The target is a bacterial carboxymuconolactone decarboxylase protein. The site is a helical surface formed mostly by the first third of its chain, where nonpolar and charged side chains lie side by side.

Target sequence: MNAERYERGARMLAAVDGVAGLEVVETLAKSFPDFARYVVEFPFGDIYTREGLGLRERELATVAALCALGNALSQLRVHVHAALHVGCKPGEVVEVVMQMAVYAGFPAALNGLSVVREVFAETGIQLPLD

The starting design is a 70-residue minibinder that meets the target with two helices.

Starting sequence: SEEERKKERRKREKIFLEFIFEAVEEALAILYDKKKKGGKLTKAERKRIKAIEKKKQSVLDAQEELRKAQ

Here is the predicted structure of the unmutated complex.
Amino acid sequence: MNAERYERGARMLAAVDGVAGLEVVETLAKSFPDFARYVVEFPFGDIYTREGLGLRERELATVAALCALGNALSQLRVHVHAALHVGCKPGEVVEVVMQMAVYAGFPAALNGLSVVREVFAETGIQLPLD
Amino acid sequence: SEEERKKERRKREKIFLEFIFEAVEEALAILYDKKKKGGKLTKAERKRIKAIEKKKQSVLDAQEELRKAQ
Repeated sequence: MNAERYERGARMLAAVDGVAGLEVVETLAKSFPDFARYVVEFPFGDIYTREGLGLRERELATVAALCALGNALSQLRVHVHAALHVGCKPGEVVEVVMQMAVYAGFPAALNGLSVVREVFAETGIQLPLD
Repeated sequence: SEEERKKERRKREKIFLEFIFEAVEEALAILYDKKKKGGKLTKAERKRIKAIEKKKQSVLDAQEELRKAQ
């Protein structure tokens, strides 16, 4: 068993999304333990630990990708939380989602802004931003 | 083997619960430090404290169940 890969992934998951991210994987592991291990080890243990891109930049890119997909709003919600957790400013998250109107269209961007509004309300961030 | 897979699953669960507990403690420490310094917690923050405290107990219960299964 490669316990170091799993531990490295779990540590990165905690660093990226804290309690919220760990809870999502914990719930997944109850039903799909192998897939939960894959989520810990590969995205977080192998990819996110690479030096070429910092956690802020990774989470902003992830928010963009999930917003643009248009069908991944539950995962977008997770990663808006993660972006804030790794230190992205609320304004940076809003800018990324608004930018998706250019590349994925207004419906995707509007749905993304709805997710942002909900997460900000849960975390005490007031809208509109100054 | 099946026995090795069960042992590895329990080991992974133990590792994961340790990280959840650390994350829970860190989140609570931040929120309680704000309150201690005279800052006012928002309604969302107070609700979050309750949820995190509930999660802390759930993690402790899960750690005990894992210990009993060994």

All structures and binding effects here come from computation, not from measurement. Each round makes one swap in the running best, which at first is the starting design, and only a swap predicted to improve binding is carried forward.

Round 1. Binder Ile15, in the first helix, rests against target Tyr6 and Glu7. Will I15A let the binder engage the target more strongly?

Prediction: No, far less strongly. No reliable bound arrangement emerges. Alanine's lone methyl group probably cannot cover the surface that isoleucine does.

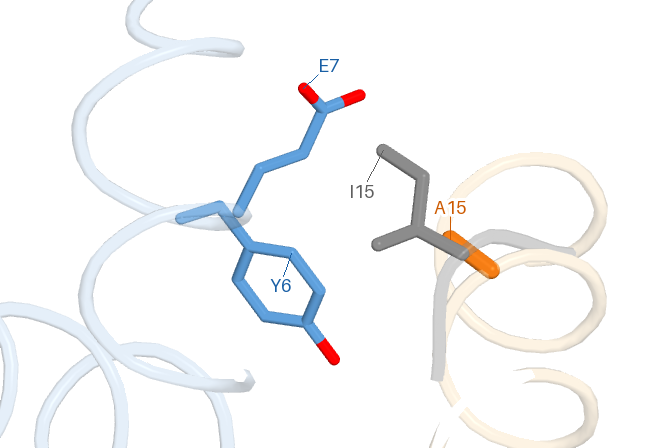
I15A beside target Tyr6 and Glu7, with the old side chain in gray, the new one in orange and target residues in blue. Here and below, any dashes link polar atoms that lie close in one sampled model; the description keeps to bonds found in a majority of the models.

Round 2. Binder Phe16, in the first helix, touches target Tyr6, Leu13, Leu22, Val25 and Glu26. Does F16R do anything to binding at all?

Prediction: Not really, it's neutral. Arginine still touches target Tyr6 and Val25, adding a hydrogen bond to Tyr6 and a salt bridge with Glu26. These may offset the lost packing.

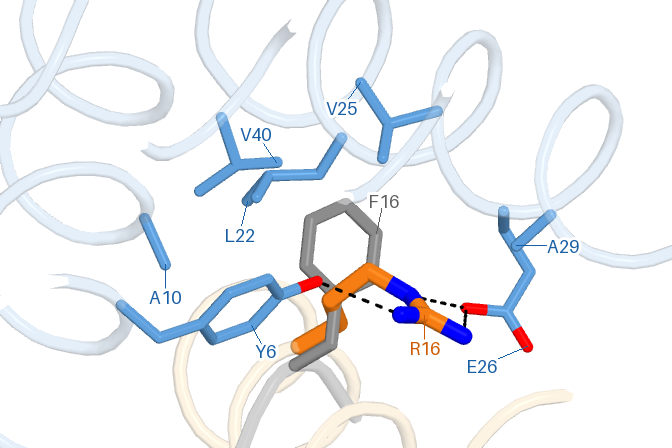
F16R among target residues including Tyr6, Leu22, Val25 and Glu26.

Round 3. Binder Glu8, early in the first helix, lies against target Met1. Is the E8N variant a stronger binder?

Prediction: No, it binds about as well. The shorter asparagine makes no lasting contact, suggesting that the original one contributes little.

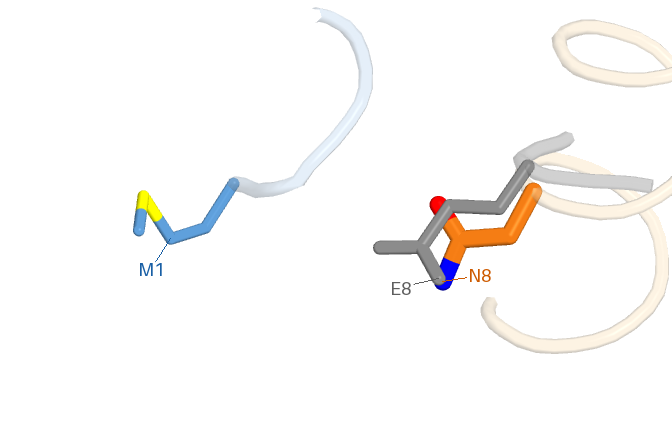
E8N near target Met1.

Round 4. In the second helix, binder Lys55 touches target Glu23 and forms a salt bridge with target Glu26. Does K55R make this a better binder?

Prediction: No, a worse one. The binder's placement becomes uncertain. Since the charge is unchanged, arginine's longer, broader side chain may be a poorer fit.

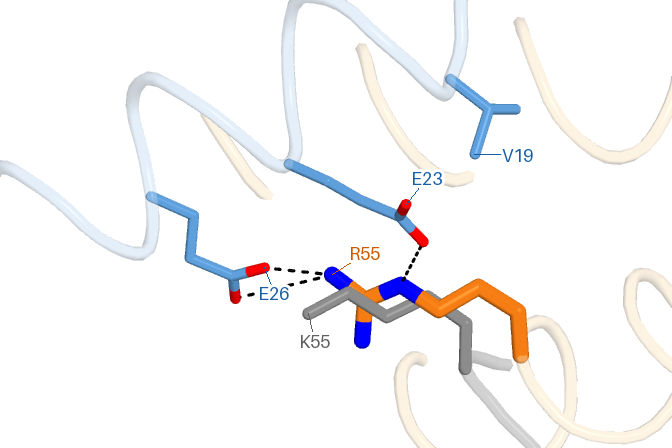
K55R with target Val19, Glu23 and Glu26.

Round 5. Will E8F, which puts a ring where binder Glu8 meets target Met1, let the binder engage more strongly?

Prediction: No, about as strongly. Phenylalanine keeps that contact, and binder Lys11 reaches target Ala3. This edge of the interface seems indifferent to side-chain chemistry.

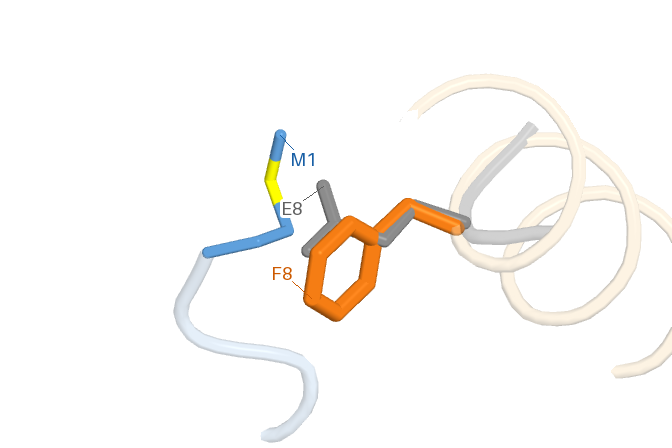
E8F beside target Met1.

Round 6. Binder Phe19, in the first helix, lies across target Glu7, Ala10 and Arg11. Does F19Y affect binding at all?

Prediction: Not really, it's neutral. Tyrosine keeps these contacts and hydrogen-bonds to target Glu7, a bond that may merely replace bonds to water.

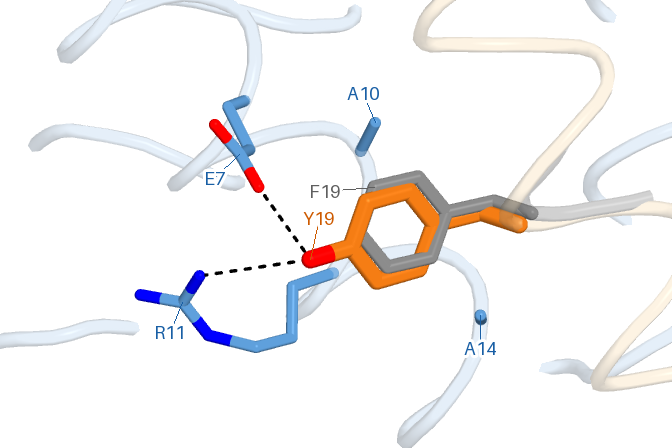
F19Y with target Glu7, Ala10, Arg11 and Ala14.

Round 7. Binder Arg48, in the second helix, only grazes target Val19 and Ala20. Is the R48M variant a stronger binder?

Prediction: No, it binds about as well. Methionine finds no steady partner, and there is probably little to lose here.

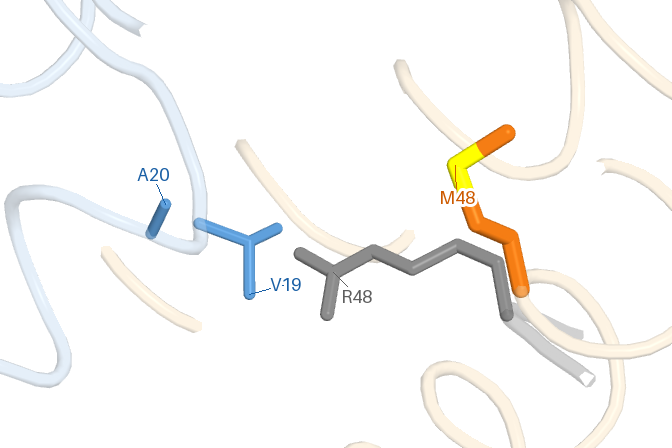
R48M near target Val19 and Ala20.

Round 8. Does I15F, enlarging the binder side chain that sits against target Tyr6 and Glu7, make a better binder?

Prediction: No, a far worse one. The complex cannot be modelled with confidence. With alanine also faring badly, this spot appears to need a particular size and shape, beyond being nonpolar.

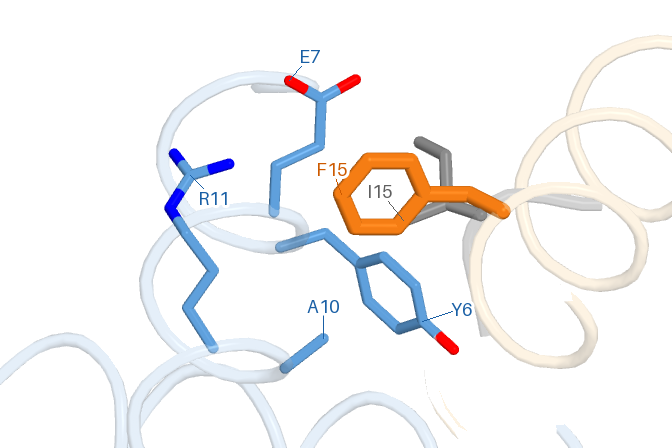
I15F with target Tyr6, Glu7, Ala10 and Arg11.

Round 9. Binder Ala44, in the second helix, touches target Glu122. Will A44T let the binder hold the target more strongly?

Prediction: No, about as strongly. Threonine only brushes that glutamate, so the contact is likely incidental.

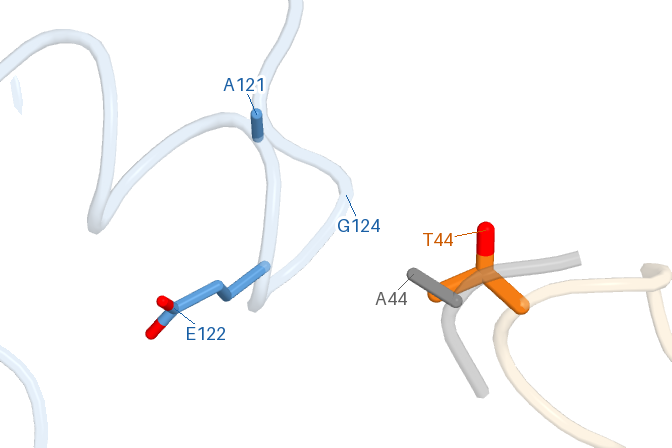
A44T near target Ala121, Glu122 and Gly124.

Round 10. Binder Ile20, in the first helix, sits against target Leu22 and Glu26. Does I20L do anything to binding?

Prediction: Yes, it strengthens it greatly, and the variant becomes the running best. Leucine touches only target Leu22, and binder Phe16 loses target Leu13, so the contacts don't explain the gain. Leucine branches farther from the backbone, which may suit both the helix and the local fit.

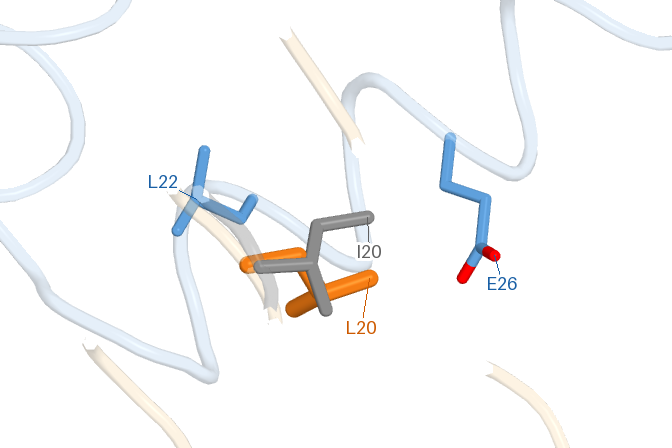
I20L beside target Leu22 and Glu26.

Round 11. Binder Leu20 now rests on target Leu22. Is the L20H variant a stronger binder?

Prediction: No, it's a weaker binder. Histidine keeps the contact, while binder Phe19 loses one with target Ala14. A polar ring is probably a poorer partner for the target's leucine.

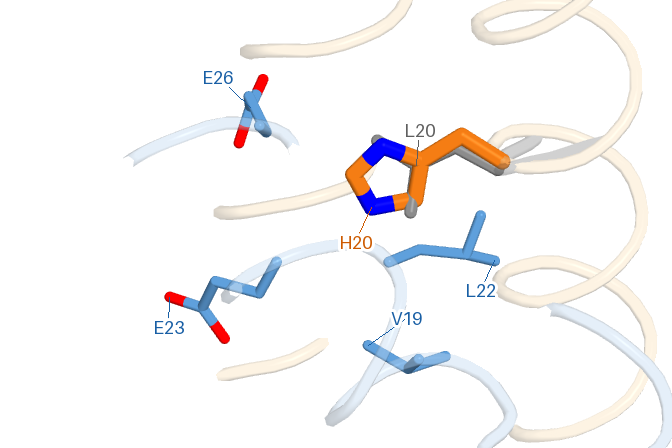
L20H with target Val19, Leu22, Glu23 and Glu26.

Round 12. Binder Ile52, in the second helix, has no lasting contact with the target. Does I52L make this a better binder?

Prediction: Yes, it does, and the swap joins I20L in the running best. Leucine reaches target Val19, so its different branching probably buries more nonpolar surface.

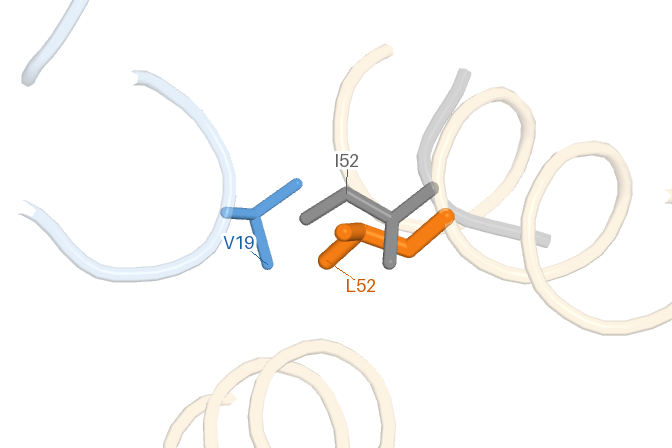
I52L beside target Val19.

Round 13. Binder Arg12, in the first helix, touches target Tyr6 and Arg37, bringing two positive charges close together. Will R12H let the binder engage more strongly?

Prediction: No, about as strongly. Histidine keeps both contacts without the like-charge pairing, and binder Arg9 gains a salt bridge with target Asp34. The repulsion apparently costs little.

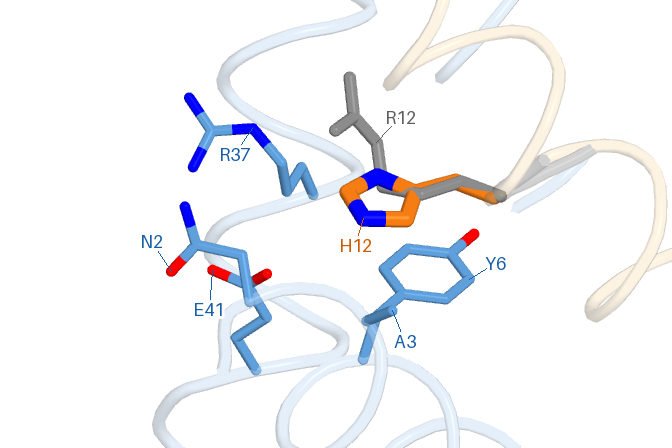
R12H among target residues including Tyr6, Arg37 and Glu41.

Round 14. In the running best, binder Arg48 just skims target Val19. Does R48K change binding at all?

Prediction: Not really, it's neutral. Lysine, like methionine, has no steady target contact, which suggests a peripheral position. Binder Arg9 again pairs with target Asp34, to no evident benefit.

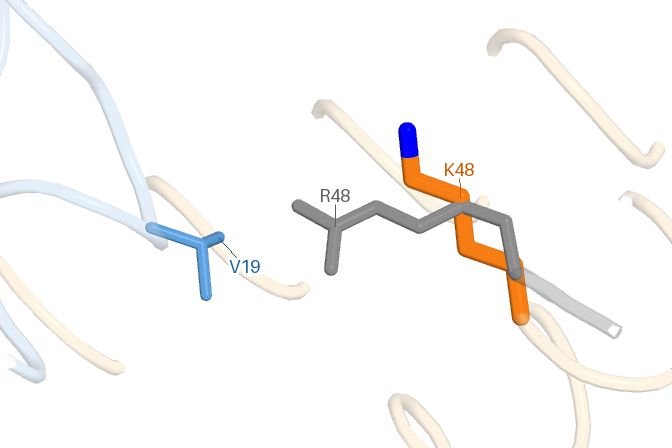
R48K near target Val19.

Round 15. Binder Phe16 now lies against target Tyr6, Leu22, Val25 and Glu26. Is the F16D variant a stronger binder?

Prediction: No, it binds about as well. Aspartate keeps only target Tyr6 and hydrogen-bonds to it. Added contacts may compensate: binder Arg9, Phe19 and Leu20 meet target Pro33, Leu22 and Val19, respectively.

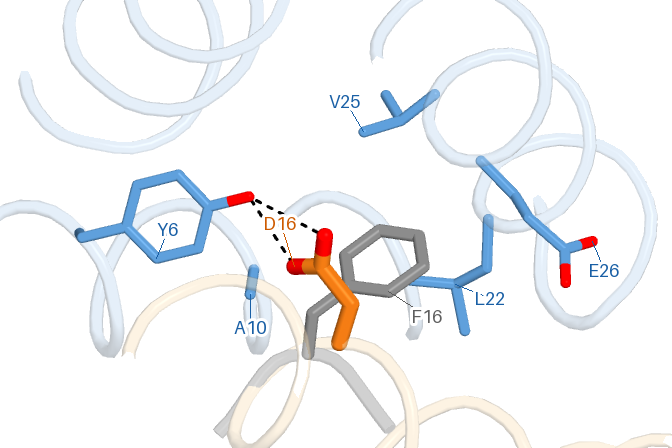
F16D with target Tyr6, Ala10, Leu22, Val25 and Glu26.

Round 16. Binder Phe19 now covers target Glu7, Ala10, Arg11 and Ala14. Does F19Y make a better binder in this setting?

Prediction: No, it's essentially no different. Tyrosine again hydrogen-bonds to target Glu7 but loses touch with Ala14, perhaps an even trade.

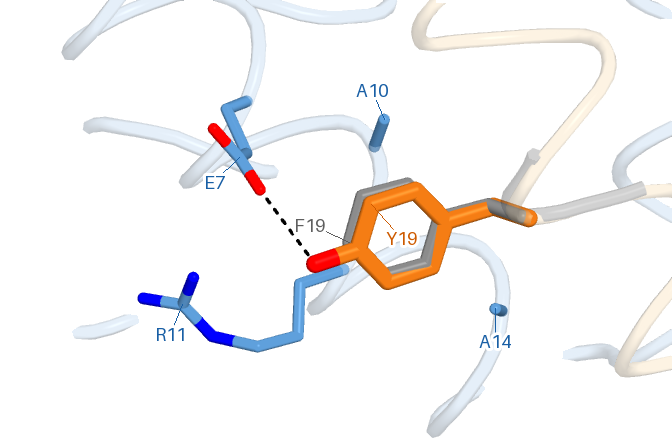
F19Y beside target Glu7, Ala10, Arg11 and Ala14.

Round 17. Will I15D, placing an acid where binder Ile15 meets target Tyr6 and Glu7, let the binder engage more strongly?

Prediction: No, far less strongly. Aspartate makes no stable target contact, though binder Arg9 gains its bridge to target Asp34. Lost nonpolar packing is the likely cause, perhaps worsened by repulsion from target Glu7.

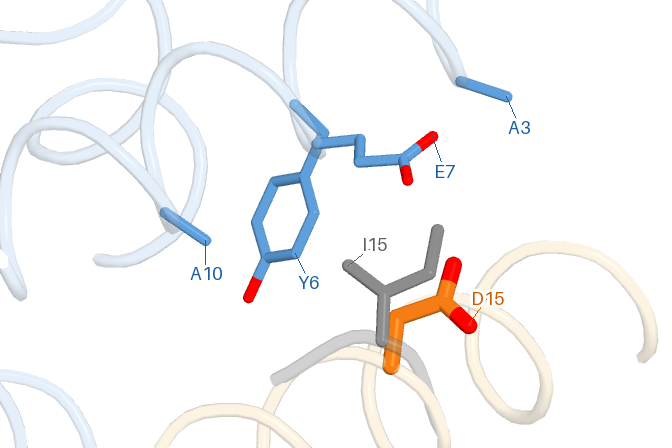
I15D with target Ala3, Tyr6, Glu7 and Ala10.

Round 18. Does F19W, enlarging the binder's ring over target Glu7, Ala10, Arg11 and Ala14, do anything to binding?

Prediction: Not really, it's neutral. Tryptophan hydrogen-bonds to target Glu7 and lies against Ala10 and Arg11. The aromatic side chains tried here seem interchangeable.

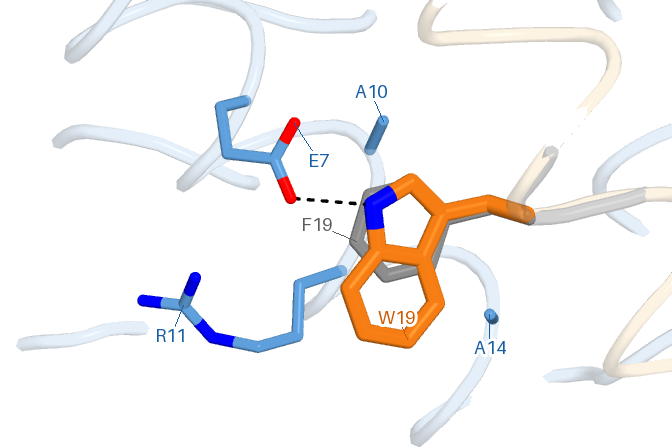
F19W with target Glu7, Ala10, Arg11 and Ala14.

Round 19. F19V puts a small, branched side chain where binder Phe19 spans target Glu7, Ala10, Arg11 and Ala14. Is this variant a stronger binder?

Prediction: Yes, stronger, and the swap is kept. Valine touches target Ala10, Arg11 and Leu22. Binder Ile15 gains target Ala3 and binder Glu22 forms a salt bridge with target Arg11, while binder Ala23 loses target Val19. Removing the ring may let the helices settle together more snugly.

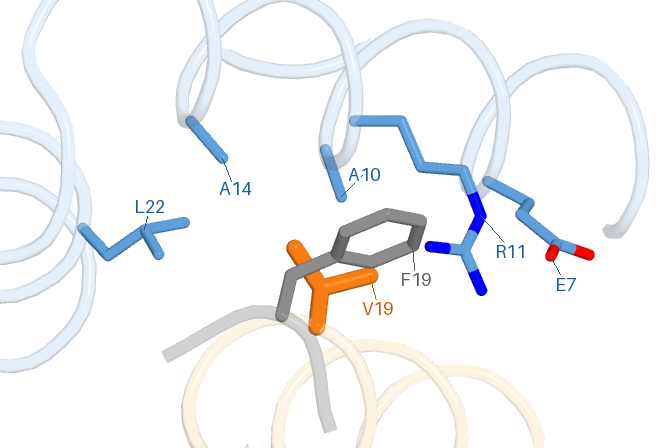
F19V with target Glu7, Ala10, Arg11, Ala14 and Leu22.

The overall best design carries I20L, I52L and F19V. It is predicted to bind far better than the start, with a confidently modelled interface.

Final sequence: SEEERKKERRKREKIFLEVLFEAVEEALAILYDKKKKGGKLTKAERKRIKALEKKKQSVLDAQEELRKAQ

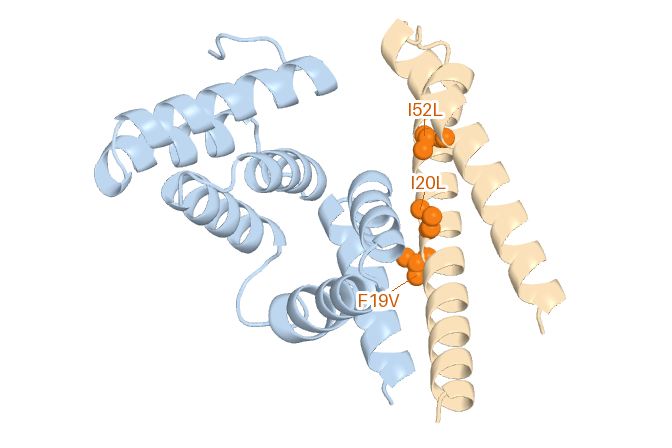
The whole final complex, with the target in pale blue, the binder in pale orange and the side chains that differ from the start as orange spheres.

Against this target, the predictions favor well-fitted aliphatic side chains. On the binder's first helix, that means isoleucine at 15 against target Ala3, Tyr6 and Glu7, valine at 19 against target Ala10, Arg11 and Leu22, and leucine at 20 against target Leu22. On the second helix, they favor leucine at 52 against target Val19, and lysine at 55, which pairs with target Glu23 and Glu26. Binder Val24 touches target Val19 and binder Glu22 pairs with target Arg11, but neither is tested by a swap.

Binder position 16 accepts either charge despite phenylalanine's broad contacts, and the swaps tried at 8, 12, 44 and 48 change little. The predictions argue against a tiny, aromatic or acidic residue at 15, histidine or isoleucine at 20, and arginine at 55. At 19, they prefer compact valine to the aromatic rings tried, even those that add a hydrogen bond.